Client: My target is an archaeal DUF1805 domain-containing protein: MLIEQIPLENGCALCLRFEMQKYPLLVIRAEKGFLMCGYLNVSAAETLGDTAAKVKGVQSFEDMLKAPVVEVTKFAEELGIEVGITGREALEKMF

The starting design is an 88-residue minibinder: ISATAKLGILLSRIANGEPMTPEEVEAELKRIYDEHIRENGAPLIEWEVLKRAVRQFHDMAKAGESLRKLRLAAGLIMEIILRPPKHQ

In silico complex, binder last:
């Protein structure tokens, strides 16, 4: 388990890492929502009312920031978070 | 008391160094996970992923990780990984 804080342009994010078999469980939490790796069930997150975005194929917090968002919840779309922007850009819109 | 609140209690007990075996933690976590599904439907993450995450949290607490970091991690686990819908 690893926990870190990273400064972004619009705020400070809290990062959490757990080791799994091949890809780690990675979560980066902003103020209004979060970015998660491929373990996130986006349909469930949307049903639960989450502002969430998913990136895939990532092995570090830096990978998450650089990777393109591949899925978003409806509530993330309402903040202007679109599929195809970087994880960093998505997090900056969650402050 | 919700499944999320019960998870918060479990993680707090671990963070405060309460003596629990890995088997006791897993059994209680499984009860909480199943209760979450009954209350809220499909989870954000699969059982095997949650189980491994909480096991690492438990191992870090036993290894003497700072209480500050354990509390931050616990909050994330509760708030993001296993939490109730925003409207009920």
């Amino acid at each position: 388990m690893l926990i870190e804080q990273i400064p972004l342009e619009n705020g400070c994010a809290l990062c959490l890492r757990f080791e799994m078999q091949k890809y780690p469980l990675l979560v980066i939490r902003a103020e209004k929502g979060f970015l998660m790796c491929g373990y996130l069930n986006v349909s469930a997150a949307e049903t639960l009312g989450d502002t969430a975005a998913k990136v895939k194929g990532v092995q570090s917090f830096e990978d998450m920031l650089k990777a393109p968002v591949v899925e978003v919840t409806k509530f993330a779309e309402e903040l202007g978070i679109e599929v195809g922007i970087t994880g960093r850009e998505a997090l900056e819109k969650m402050f | 008391i919700s499944a999320t609140a019960k998870l918060g209690i479990l993680l707090s007990r671990i963070a405060n160094g309460e003596p629990m075996t890995p088997e006791e933690v897993e059994a209680e976590l499984k009860r909480i996970y199943d209760e979450h599904i009954r209350e809220n439907g499909a989870p954000l993450i699969e059982w095997e992923v949650l189980k491994r995450a909480v096991r690492q949290f438990h191992d870090m607490a036993k290894a003497g990780e700072s209480l500050r970091k354990l509390r931050l991690a616990a909050g994330l686990i509760m708030e993001i990984i296993l939490r109730p819908p925003k409207h009920q």

What does the site look like?

Consultant: Binder helices 3 and 4 cover a largely hydrophobic strand surface, including target I3, L14, L16, F18, L25, V27 and F34, along with target M1, E19 to Q21, and R29. Binder loops meet the target's Y39 to D50 stretch. All structures and binding outcomes here are computed, with no measurements behind them.

Client: Is binding to the target diminished in the Q56E candidate?

Consultant: Yes, predicted binding is greatly diminished. Q56, in binder helix 3, rests against target F18 and E19 and hydrogen-bonds to the E19 backbone. With glutamate, no reliable bound arrangement emerges. It lacks the amide's hydrogen-bond donor and brings negative charge near E19, either of which could hurt. The start remains the running best.

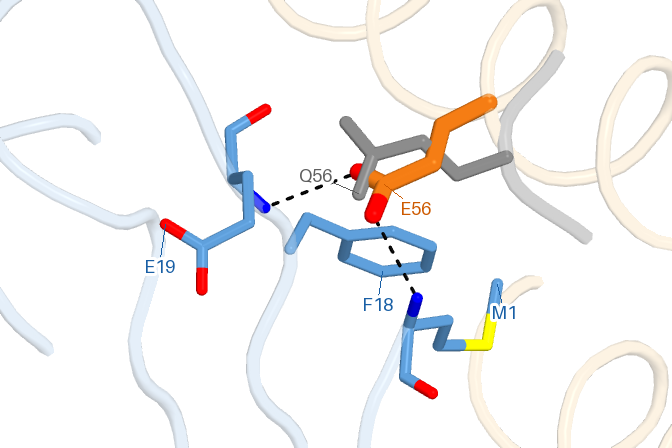
Q56E beside target M1, F18 and E19, with the old side chain gray, the new one orange and target residues blue. These views use one predicted model apiece and draw its polar contacts as dashes; the text follows the consensus of the predictions, so the two can differ.

Client: Pick the right word for the F57T candidate's binding: stronger or weaker?

Consultant: Weaker, by prediction. F57 in helix 3 lies against target M1, whereas threonine only grazes M1 and F18. Binder L72 also loses target L14. A small polar side chain probably leaves this hydrophobic space underfilled, so F57 stays.

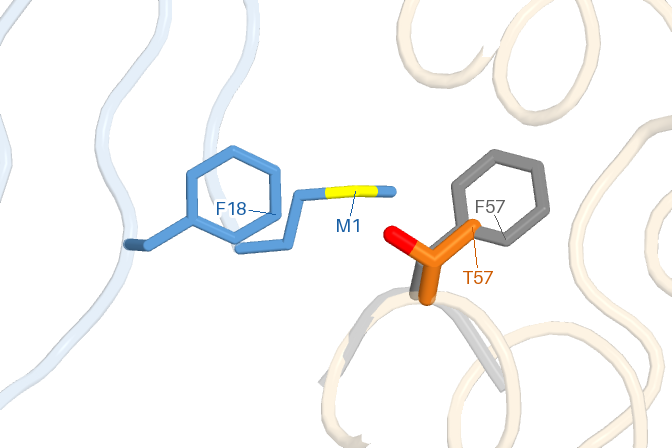
F57T with target M1 and F18.

Client: How's binding affected by M60D?

Consultant: Positively, in the model. This helix 3 position trades packing against target M1 for a hydrogen bond to its backbone. Aspartate is a good acceptor, and that bond may outweigh both the old packing and the contact binder I45 loses with target Y39. M60D is carried forward.

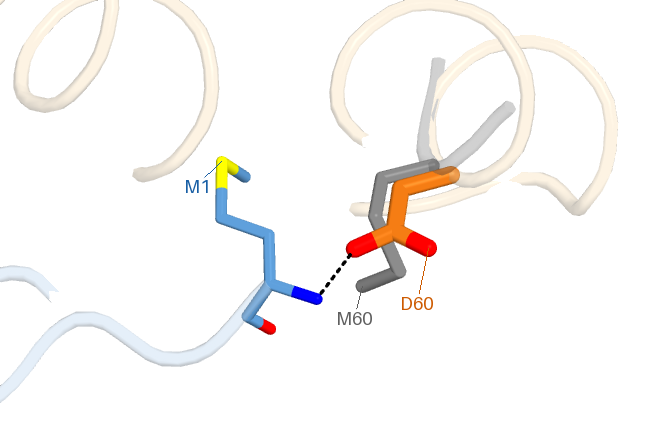
M60D next to target M1.

Client: Where does the A73R candidate stand relative to the running best?

Consultant: Far behind in predicted binding. A73 in helix 4 sits against target M1, and with arginine the binder has no dependable placement. The space that suits a methyl group probably cannot take a long, charged chain.

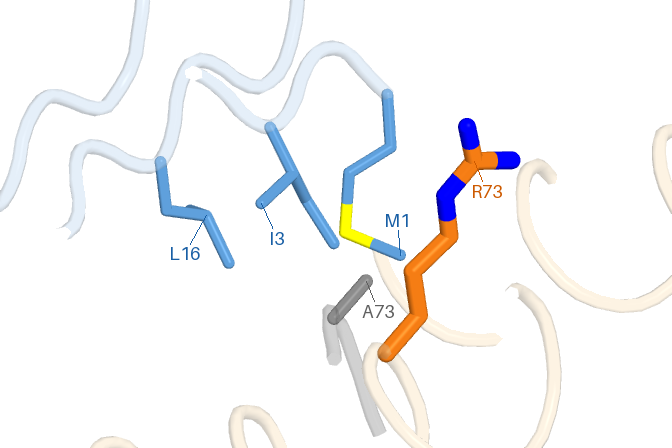
A73R among target M1, I3 and L16.

Client: Tag the L72A candidate with one of: better, worse, tie.

Consultant: Tie, as computed. L72 in helix 4 contacts target I3 and L14, which alanine hardly reaches. That packing apparently contributes little, but a tie leaves the running best unchanged.

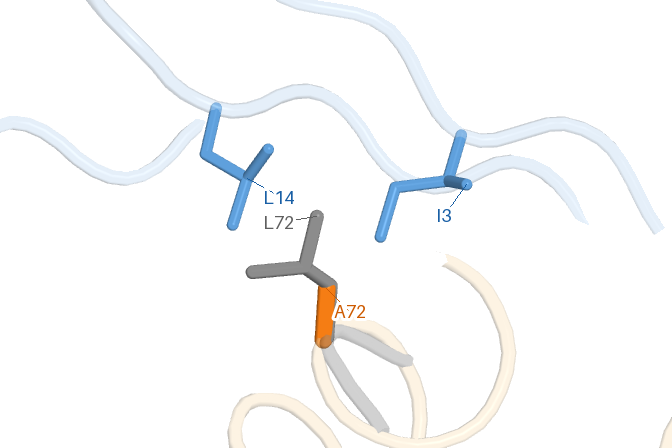
L72A with target I3 and L14.

Client: Is binding diminished in the I80F candidate?

Consultant: Yes, it is predicted to be diminished. Both side chains reach from helix 4 to target V27, R29 and F34, so the contacts alone don't explain it. Perhaps the flat ring fits less well than branched isoleucine, which stays.

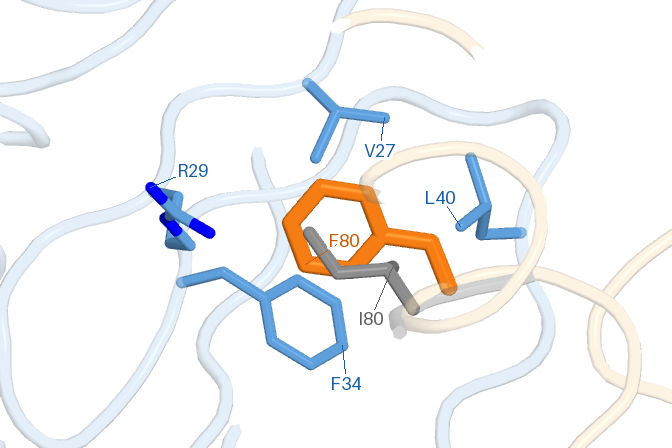
I80F facing target V27, R29, F34 and L40.

Client: Stronger or weaker for L44V?

Consultant: Stronger, the prediction says. In the running best, this loop leucine touches target F34, A44, A45 and L48. Valine keeps both alanines and the backbone hydrogen bond with target N41, exchanging F34 and L48 for target L40. The shorter branch may seat the loop more comfortably. L44V joins M60D in the running best.

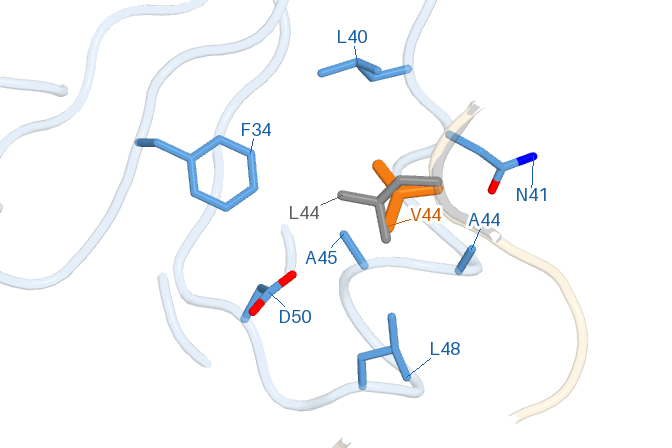
L44V amid target F34, L40, N41, A44, A45 and L48.

Client: How's binding affected by P43A?

Consultant: Negatively, as modelled. This loop proline only brushes target N41 and A44, and alanine brushes just A44, but neighboring binder V44 loses target L40. Proline's restricted backbone may hold the loop in shape, so a residue can matter with little direct contact. P43 stays.

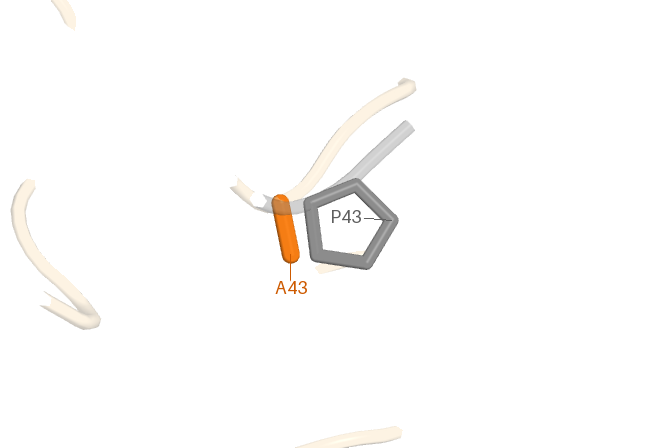
P43A, with no target residue close enough to be drawn.

Client: Where does Q56N stand against the running best?

Consultant: Behind it in expected binding. Asparagine retains the contacts with target F18 and E19, including the backbone hydrogen bond. Elsewhere, binder V44 loses target L40 and binder V49 loses target L25. Making the same bond with a shorter side chain may shift the binder.

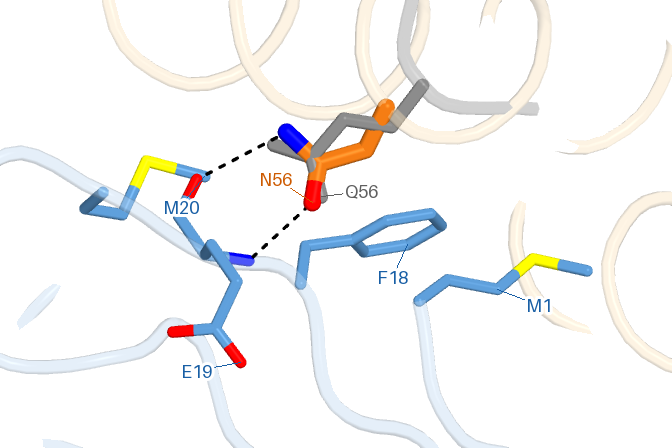
Q56N beside target M1, F18, E19 and M20.

Client: Better, worse or tie for I45F?

Consultant: Worse, by a large predicted margin. Loop residue I45 touches target L40, and phenylalanine adds target M36 and Y39. However, binder V44 loses L40 and binder V49 loses target M20. The ring seems to gain its contacts at its neighbors' expense, so I45 stays.

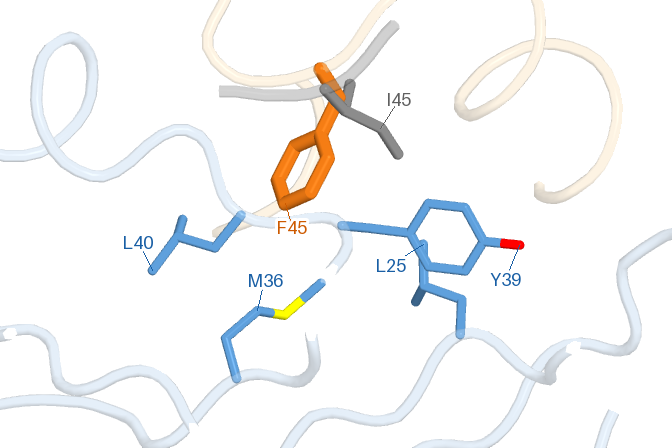
I45F with target L25, M36, Y39 and L40.

Client: Does the A53R mutation diminish binding?

Consultant: Yes, severely in the prediction. A53 in helix 3 lies against target F18, and the arginine candidate finds no convincing docked position. Crowding and the burial of a charge are both plausible causes.

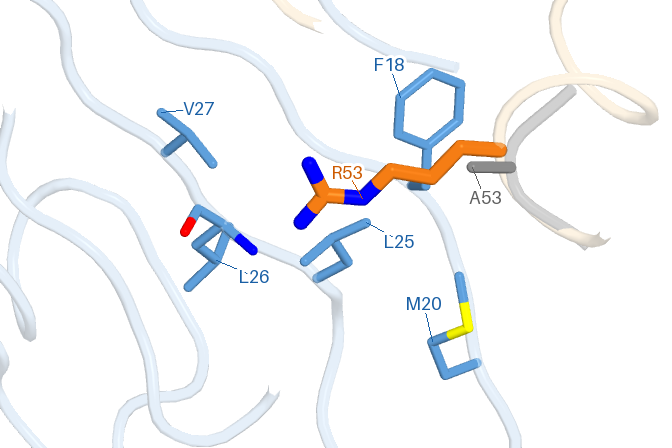
A53R laid onto the earlier design's pose, near target F18, M20, L25 and V27.

Client: And A53Y: stronger or weaker?

Consultant: Much weaker, as computed. Alanine's fit against target F18 again gives way to an uncertain complex. Tyrosine is uncharged, so bulk is the likelier problem shared by both mutations. The running best keeps A53.

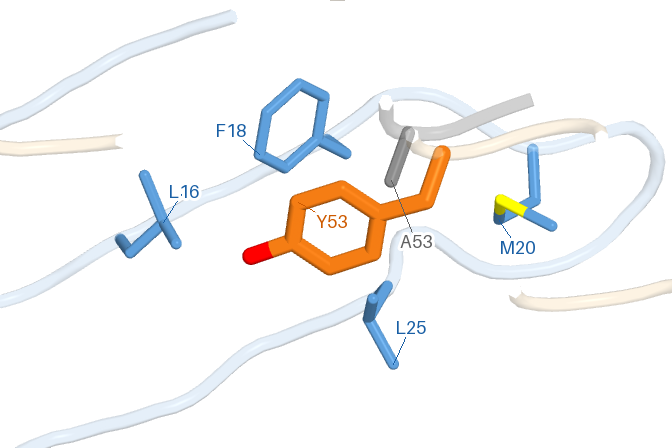
A53Y near target L16, F18, M20 and L25.

Client: How's binding affected by R83P?

Consultant: Positively, according to the prediction. Loop residue R83 forms a salt bridge with target D50, while proline leans on target L48. Binder K86 now pairs with D50, and binder N40 also gains L48. Proline may steady the loop in a shape that adds packing while still supplying a partner for D50. R83P is carried forward with M60D and L44V.

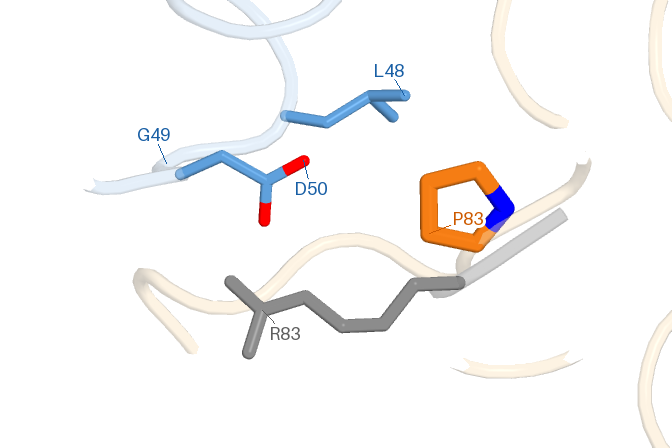
R83P alongside target L48, G49 and D50.

Client: Where does L76T stand relative to the running best?

Consultant: Far behind in modelled binding. L76 in helix 4 spans target L14, L16 and R29, but threonine reaches only L16. It is probably too short and polar to cover this part of the strands.

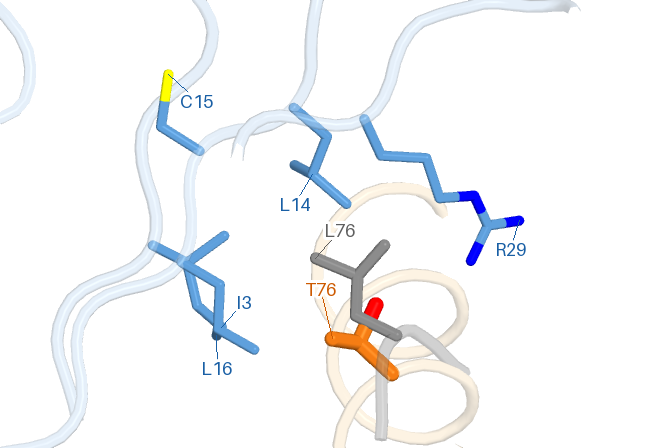
L76T facing target I3, L14, L16 and R29.

Client: Tag R52K: better, worse or tie.

Consultant: A predicted tie. R52 in helix 3 lies along target M20 and Q21, and lysine keeps only M20. Both are long and positively charged, and the Q21 contact looks dispensable. R52 stays.

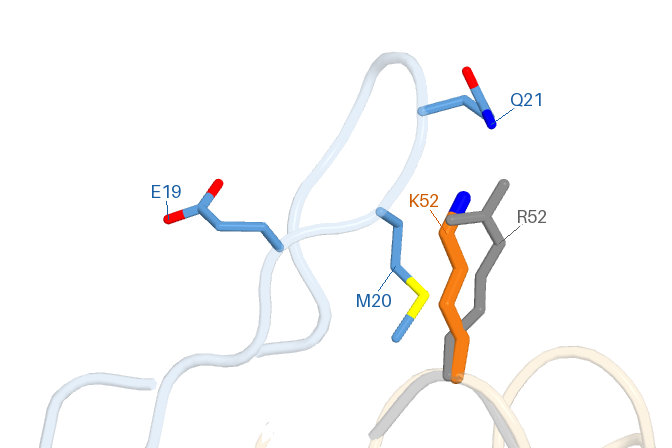
R52K with target E19, M20 and Q21.

Client: Is binding diminished in the A73P candidate?

Consultant: Yes, it is expected to fall sharply. Where alanine nestles against target M1, proline yields no trustworthy complex. Proline lacks a backbone NH and may distort helix 4. Together with A73R, this suggests the position needs a residue both small and suited to a helix.

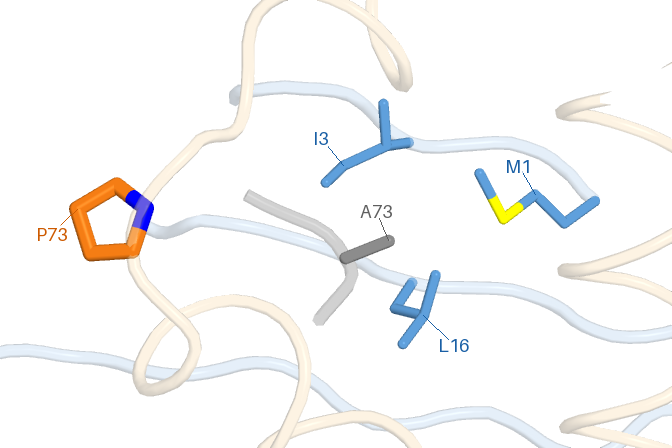
A73P laid onto the earlier design's pose, near target M1, I3 and L16.

Client: Stronger or weaker for E79G?

Consultant: Neither; predicted binding is about equal. E79 in helix 4 makes a salt bridge with target R29, while glycine has no lasting target contact. Such bridges can yield little net benefit when water competes for the charges, which may apply here. The running best keeps E79.

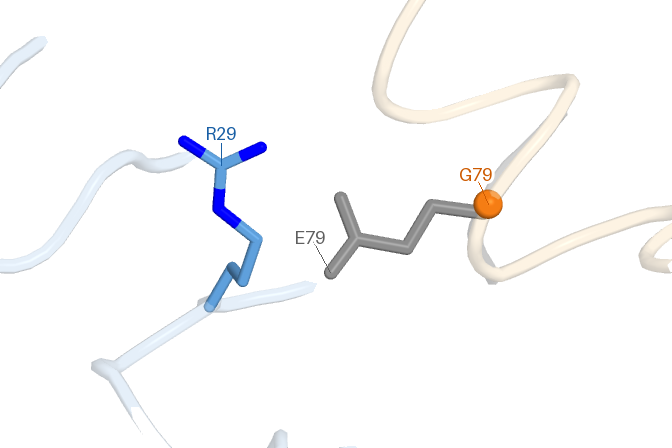
E79G opposite target R29.

Client: Which design is best overall?

Consultant: The candidate carrying L44V, M60D and R83P, whose predicted binding ranks far above the start's: ISATAKLGILLSRIANGEPMTPEEVEAELKRIYDEHIRENGAPVIEWEVLKRAVRQFHDDAKAGESLRKLRLAAGLIMEIILPPPKHQ

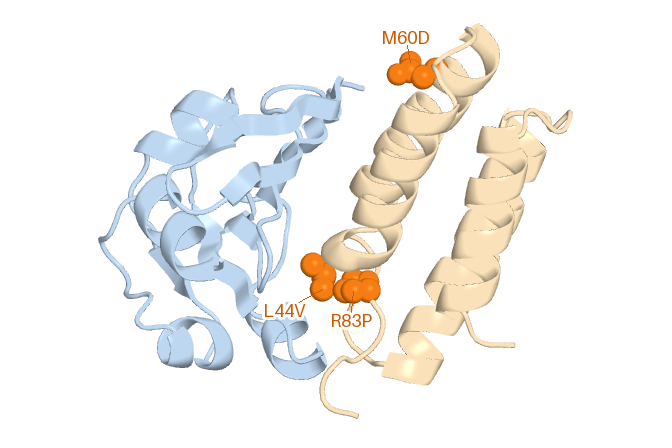
The whole final complex, with the target pale blue, the binder pale orange and the side chains that differ from the start as orange spheres.

Client: So what does this target want from a binder?

Consultant: The predictions favor hydrophobic side chains of closely matched size. Binder L76 and I80 cover the target's strands, F57 meets target M1, and alanines at 53 and 73 allow a close approach to target F18 and M1. In the loop, they favor compact, branched V44 and I45 near target L40, with proline at 43. Another proline at 83 suits target L48.

The favored polar contacts mostly involve the target's backbone: binder Q56 bonds to E19 and binder D60 to M1, while the main chains of binder V44 and K86 pair with target N41 and L48. Binder positions 52, 72 and 79 look more forgiving, though each has only a single mutation as evidence.

For predicted binding, avoid bulk at 53, arginine or proline at 73, phenylalanine at 45 or 80, threonine at 57 or 76, and an acidic or shortened side chain at 56.